# Redesigning a nanobody against a CopG-family ribbon-helix-helix protein

Our target is a CopG-family ribbon-helix-helix protein from Flavobacterium: MKTVILNVRVSEETRDALIEESSNKGISISENIRAILSNHIKEDIDEENTDFSAFANGFYNSNEFLYLITWIYDKKGQPQDNSEKHILIELKNILLRVIKDNALPKHLIEEFENVLVDLIRVINQYNPGNNQFKFCKLFENESFDYSGFSAHIASKGSITRIYI

Our starting binder is a nanobody: QVQLQESGGGLVQAGGSLRLSCAASGSVDSINRMGWYRQAPGKEREFVAGITIADRTDYADSVKGRFTISRDNDTVYLQMNSLKPEDTAVYYCAAGDYASKDDWRDMDYWGQGTQVTVSS

Modelled complex:
Amino acid sequence: MKTVILNVRVSEETRDALIEESSNKGISISENIRAILSNHIKEDIDEENTDFSAFANGFYNSNEFLYLITWIYDKKGQPQDNSEKHILIELKNILLRVIKDNALPKHLIEEFENVLVDLIRVINQYNPGNNQFKFCKLFENESFDYSGFSAHIASKGSITRIYI
Amino acid sequence: QVQLQESGGGLVQAGGSLRLSCAASGSVDSINRMGWYRQAPGKEREFVAGITIADRTDYADSVKGRFTISRDNDTVYLQMNSLKPEDTAVYYCAAGDYASKDDWRDMDYWGQGTQVTVSS
């Protein structure tokens, strides 16, 4: 891999902050700067480009993914669920594949893990006619980040037919 | 509330192995992650290993390749191999509720701790 040297001017305040941070991490300032820049570029690429590519060519345009997302959004503000147990198990399996795919940003994966907790609870306590989900209650700390997920997906363009 | 019961601590020679167990009981329906922490005398408590409800794992750099976290229902295990004297500490099990932050540093429930002593 070819490498280059970049020369930039930074304020004394920025320099001193980088020195302190690097010392606290036990690494050189050059190592810390390289890590910060690499992580920033990776995060921007993941946020802006990865999800679009995944939706265009893979799992995120699949009938399974659309089924899961439709179900999550149908639950928004409507915690009662009349699904048969085998349907909830199918949703759980799809959700596990979404979590393990690594295509979504970490904070969205964590939202899906919280849906998974709730799904497992309802499956284990399955009671037809009385299943209640918690992830979908409005104005609760444990609520799925519907607006954040919708904004993320809409910015990538490929899921516009899910009108949420 | 959630109660965490640790077991498996003890004295072992350097290079040896121990397996810690942590059984969670009580209101476990909302637990999305469990993990192990340790505190040596005079040091701050530090993260060792964690596992989520989806079996995503994370490890401190100091234990990678030597320690393995695993889960079976509401019980979490820490397999510790190639133990070193610097692994000597009180090991704590912790669990996080999904209503709180999804961060290894912000755990809601803690066990009483189990002593691990690695002799040279």

The site is mostly helical, mixing the target's hydrophobic Ile99, Ile109, Leu116, Val117 and Ile120 with its polar Glu113 and Asn114. Numbering runs sequentially along each chain, without an antibody scheme. All structures and binding outcomes here come from computation, and none has been measured.

At the start, Asp29 in the binder's CDR1 lies against target Arg121 and hydrogen-bonds to Gln125, while binder Asn32 hydrogen-bonds to target Asn114. In CDR2, Thr52 and Arg56 hold target Glu113, and the binder's Ile53 and Ala54 cover hydrophobic surface. From CDR3, Tyr98 rests on target Asn114, Val117 and Glu142. This is our first baseline.

## Candidate 1

We begin in CDR3, with tyrosine in place of both Lys101 and Asp102. The pair is predicted to be helpful.

Neither original residue has a lasting contact, and neither does Tyr101. Tyr102, however, settles against target Glu110 and Asn114 and hydrogen-bonds to Glu113. Trading an acid for a neutral donor beside two glutamates plausibly helps, though the replacements are not tested separately. Both enter the baseline.

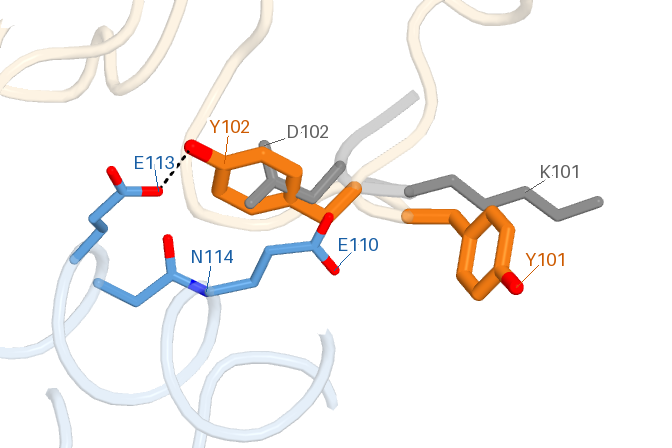
Tyrosine in place of Lys101 and Asp102, with old side chains gray, new ones orange, and target Glu110, Glu113 and Asn114 blue. Each close-up shows one of several predicted models, with close polar atoms joined by dashes; the text counts only contacts that most of the models share.

## Candidate 2

Next come valine in place of Ala54, glutamine in place of Arg56, serine in place of Tyr98 and phenylalanine in place of Tyr102. This design is far inferior by the score.

No reliable bound structure emerges, so we reason from the baseline. There, Ala54 touches target Ile99, Tyr98 covers a broad patch, and Arg56 and Tyr102 give target Glu113 a salt bridge and a hydrogen bond. Removing both the charge and the hydroxyl may leave that glutamate short of partners.

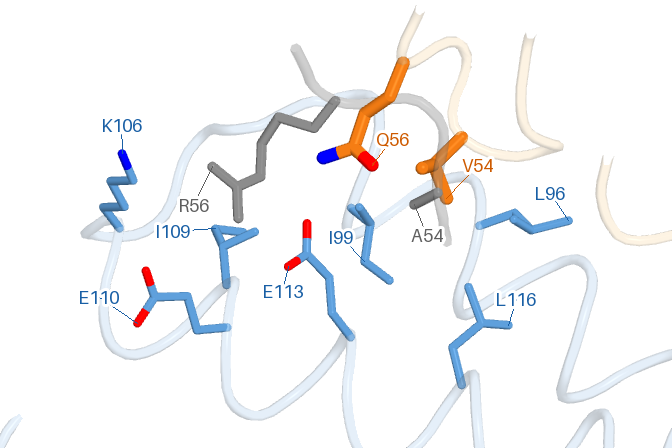
Valine in place of Ala54 and glutamine in place of Arg56, with target Ile99, Ile109 and Glu113.

## Candidate 3

Now take arginine in place of Asp29, phenylalanine in place of Tyr98, valine in place of Ala99 and serine in place of Tyr102. Together they are expected to hurt badly.

The model cannot place this binder with confidence. Arg29 would bring a positive charge toward target Arg121, and serine is probably too short to reproduce the contacts of Tyr102. Either could contribute.

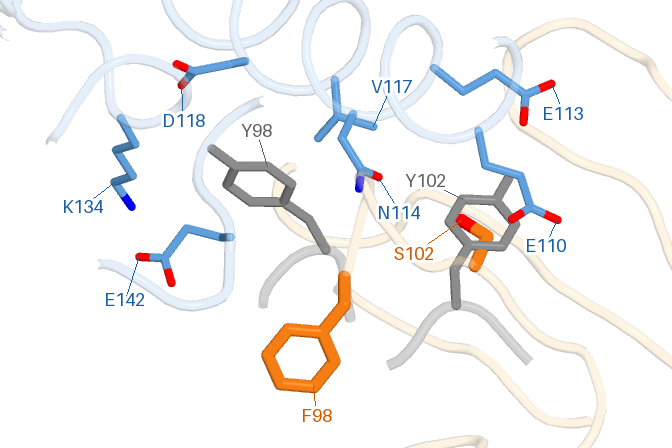
Phenylalanine in place of Tyr98 and serine in place of Tyr102, overlaid on the baseline pose with target Glu110, Glu113, Asn114 and Val117.

## Candidate 4

Here we have alanine in place of Asp29, arginine in place of Thr52, phenylalanine in place of Tyr98 and tryptophan in place of Tyr102. The result is much less likely to bind, by the model.

Its position on the target is unresolved. Alanine cannot keep the side-chain hydrogen bond to target Gln125. Arginine might seem a good match for target Glu113, but it may not fit where the compact Thr52 already bonds.

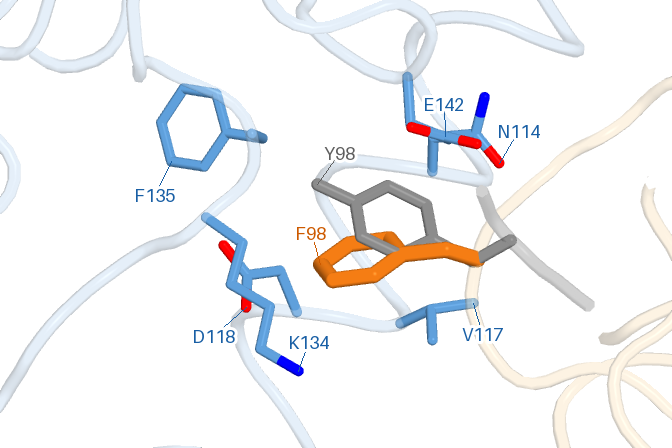
Phenylalanine in place of Tyr98, among target Asn114, Val117, Lys134 and Glu142.

## Candidate 5

Consider asparagine in place of Tyr102 and glycine in place of Asp103. This pair is predicted to be very harmful.

Asn102 keeps none of the tyrosine's hold on target Glu110, Glu113 and Asn114. Gly103 only grazes Glu110, where the aspartate had no stable contact. Elsewhere, binder Ala54 loses target Glu113, while binder Asp58 gains a salt bridge to target Lys106. In this setting, the gains apparently fail to cover the losses.

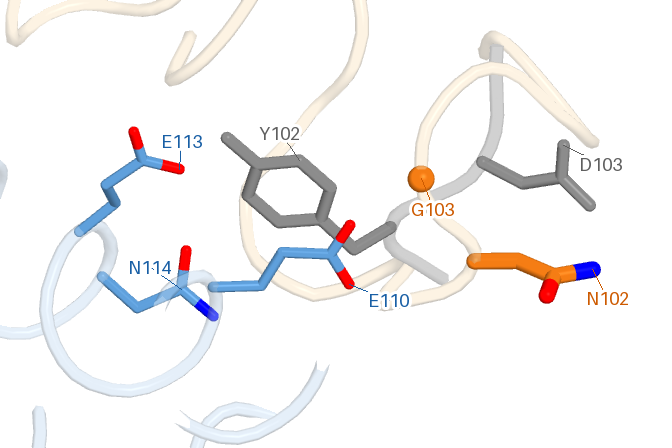
Asparagine in place of Tyr102 and glycine in place of Asp103, with target Glu110, Glu113 and Asn114.

## Candidate 6

With methionine in place of Tyr98 and glycine in place of Asp103, the design is superior by the score.

Met98 keeps the contacts with target Asn114, Val117 and Glu142, though not Lys134. Position 103 has no persistent contact before or after, so the contacts do not explain the gain. A flexible side chain, or one less acid near an acidic surface, might suit the site. We carry both replacements forward.

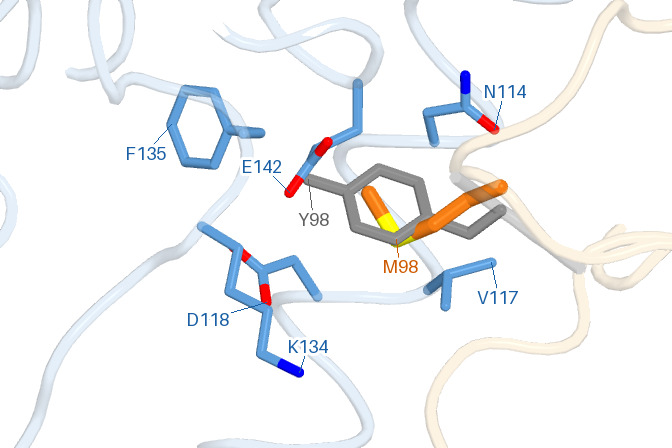
Methionine in place of Tyr98, among target Asn114, Val117, Lys134 and Glu142.

## Candidate 7

We turn to glycine in place of Asp29 and glutamate in place of Arg56. These are expected to hurt severely.

There is no dependable complex to inspect. Reversing the charge at 56 would turn the salt bridge with target Glu113 into a likely repulsion, and glycine has no side chain to offer target Arg121 or Gln125.

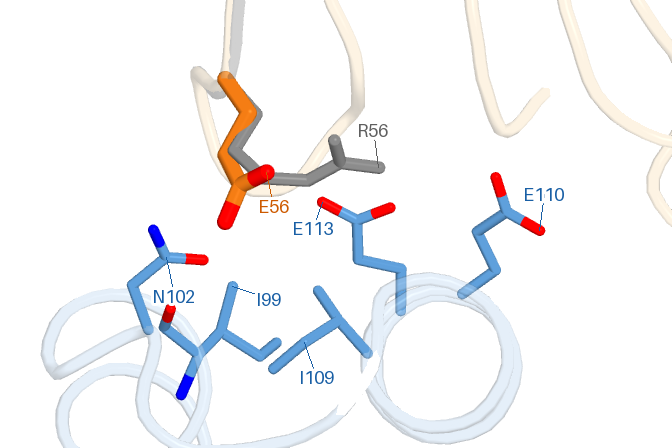
Glutamate in place of Arg56, overlaid on the baseline pose with target Ile109, Glu110 and Glu113.

## Candidate 8

Glycine in place of Ser30 and leucine in place of Tyr102 give a design that is far inferior by the score.

Position 30 brushes target Val117 either way. Leu102 loses the tyrosine's contacts, including the hydrogen bond to target Glu113. Binder Ile53 also leaves that glutamate, although binder Met98 picks up target Asp118. A purely hydrophobic side chain seems poorly matched to the polar patch around 102.

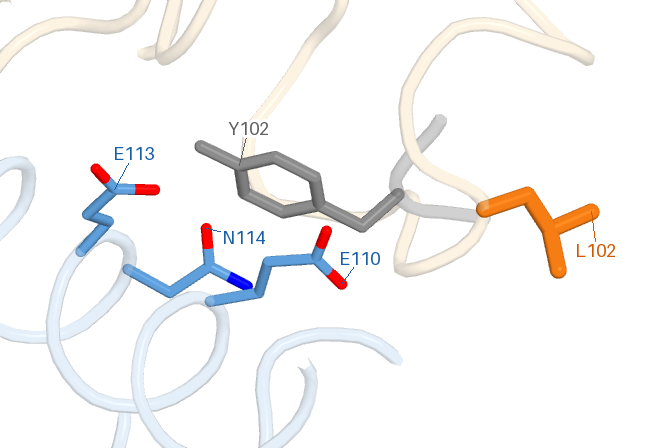
Leucine in place of Tyr102, with target Glu110, Glu113 and Asn114.

## Candidate 9

Now we see tyrosine in place of Ala54 and lysine in place of Tyr102. By the model, this binder is much less likely to bind.

No convincing pose is found. Lysine could in principle pair with the target's glutamates, but it gives up the ring's packing surface. Tyr54, meanwhile, may be too large for the spot where alanine meets target Ile99 and Glu113.

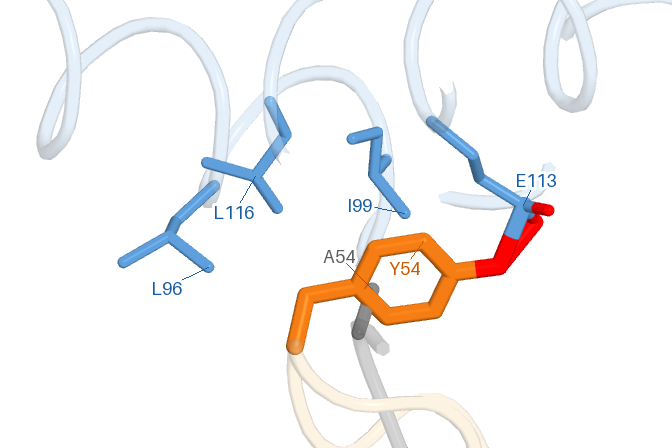
Tyrosine in place of Ala54, with target Leu96, Ile99, Glu113 and Leu116.

## Candidate 10

This candidate has leucine in place of Thr52, valine in place of Ile53, threonine in place of Ala99 and alanine in place of Tyr102. The set is predicted to be highly harmful.

The binding geometry is uncertain, but Leu52 and Ala102 both lack the hydroxyls that bond to target Glu113. That double loss is a plausible cause, though we cannot separate it from the other two replacements.

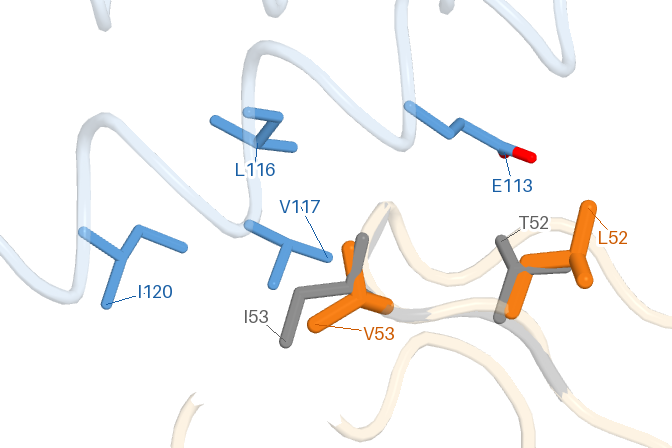
Leucine in place of Thr52 and valine in place of Ile53, overlaid on the baseline pose with target Glu113, Leu116, Val117 and Ile120.

## Candidate 11

Glutamate in place of Ile53, together with phenylalanine in place of Tyr102, is expected to hurt a great deal.

Again the model settles on no trustworthy arrangement. Ile53 lies on target Leu116, Val117 and Ile120 and touches Glu113, an unwelcoming setting for a negative charge. Phe102 keeps the ring but cannot donate the hydrogen bond.

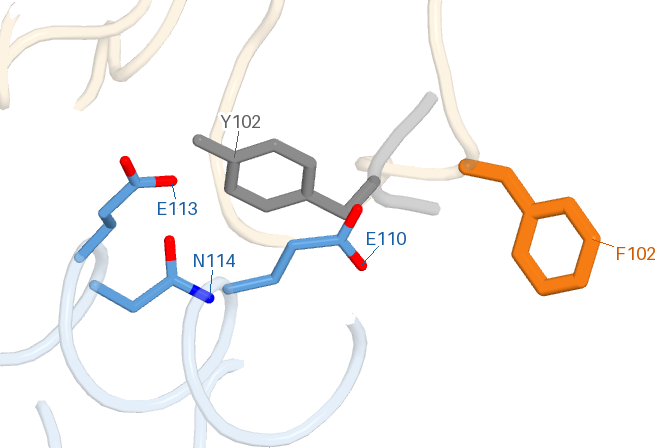
Phenylalanine in place of Tyr102, overlaid on the baseline pose with target Glu110, Glu113 and Asn114.

## Candidate 12

Next is glycine in place of Ser30, with methionine in place of Tyr102. By the score, this is greatly inferior.

Gly30 still skims target Val117. Met102 preserves packing against target Glu110 and Asn114, yet both it and binder Ile53 lose Glu113. Filling the space without engaging that glutamate appears insufficient, although the glycine may carry its own cost.

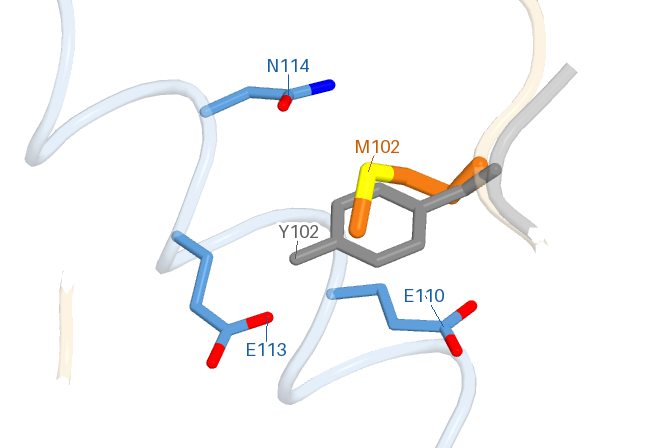
Methionine in place of Tyr102, with target Glu110, Glu113 and Asn114.

## Candidate 13

Take valine in place of Ile53, serine in place of Ala99, and asparagine in place of both Tyr102 and Asp106. This combination is predicted to be helpful.

Val53 retains target Glu113, Leu116 and Val117 but loses Ile120. Ser99, like alanine, only skims target Asn141 and Glu142, and binder position 106 still makes no regular contact. Asn102 merely grazes target Glu110.

The gains lie elsewhere. Binder Tyr101 now rests on Glu110, binder Asn32 reaches target Val117, and the backbone of binder Met98 hydrogen-bonds to target Asn114. CDR3 may have resettled, which could explain why Asn102 fares differently than in candidate 5. No single replacement earns the credit, and all four join the baseline.

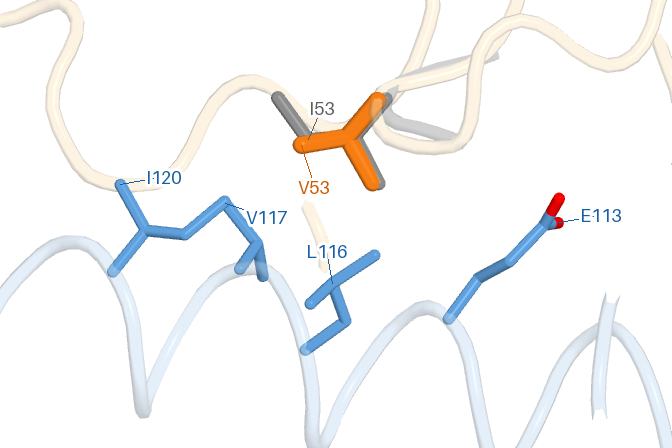
Valine in place of Ile53, with target Glu113, Leu116, Val117 and Ile120.

## Candidate 14

We now have glutamine in place of Asp29, phenylalanine in place of Val53, tyrosine in place of Asp58 and arginine in place of Tyr101. The design is far less likely to bind, by the model.

It yields no credible complex. In the baseline, Tyr101 both lies against target Glu110 and hydrogen-bonds to Glu113, much as Tyr102 once did, so replacing it may be costly. Phe53 could also crowd the target helix. Asp58, which hardly reaches target Lys106, has less to lose.

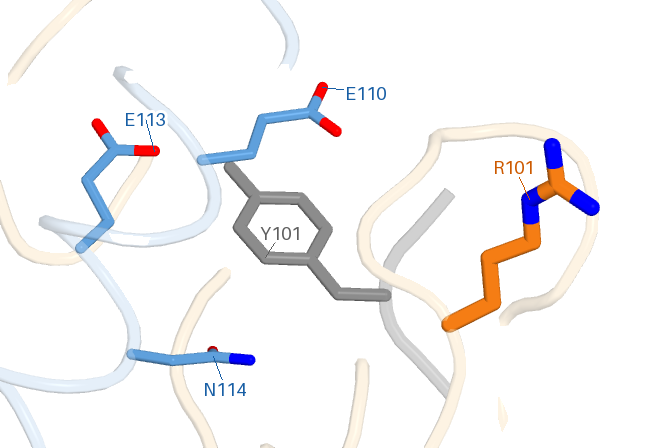
Arginine in place of Tyr101, overlaid on the baseline pose with target Glu110, Glu113 and Asn114.

## Candidate 15

Tryptophan in place of Asn32 and methionine in place of Gly103 are predicted to be strongly harmful.

Without a secure pose, we can only infer why. Tryptophan would put a bulky ring where Asn32 bonds to target Asn114 and touches Val117. Gly103 now makes a backbone hydrogen bond to target Glu110, and methionine may disfavor the loop shape that permits it.

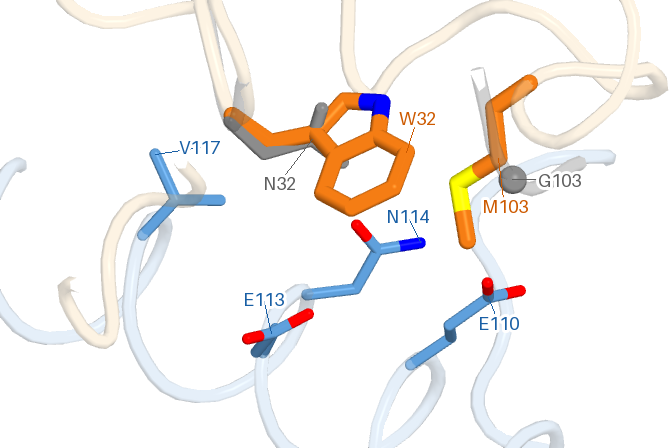
Tryptophan in place of Asn32 and methionine in place of Gly103, overlaid on the baseline pose with target Glu110, Glu113, Asn114 and Val117.

## What this target wants

The best design is candidate 13, which builds on candidates 1 and 6: QVQLQESGGGLVQAGGSLRLSCAASGSVDSINRMGWYRQAPGKEREFVAGITVADRTDYADSVKGRFTISRDNDTVYLQMNSLKPEDTAVYYCAAGDMSSYNGWRNMDYWGQGTQVTVSS

It is far superior to the start by the score, and its interface is modelled with confidence.

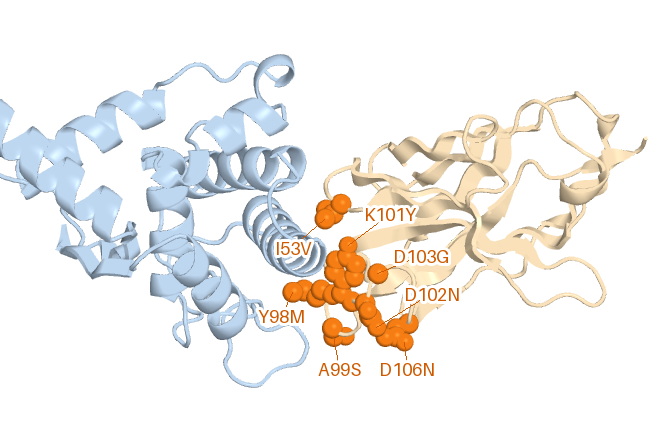
The whole final complex, with the target pale blue, the binder pale orange and side chains that differ from the start as orange spheres.

The predictions favor a binder that surrounds target Glu113 with partners: a small hydroxyl at 52, a positive charge at 56 and a CDR3 tyrosine, first at 102 and ultimately at 101. They favor modest hydrophobic side chains at 53 and 54, over target Leu116, Val117 and Ile99, and methionine at 98 across target Asn114, Val117, Lys134 and Glu142. Binder Asp29, Asn32 and the Gly103 backbone complete the interface with hydrogen bonds.

They argue against acids at binder positions 53 and 56, bulky residues at 32 and 52 through 54, and removing the tyrosine at target Glu113 without another to take over. Since every candidate combines replacements, these preferences remain inferences about individual positions.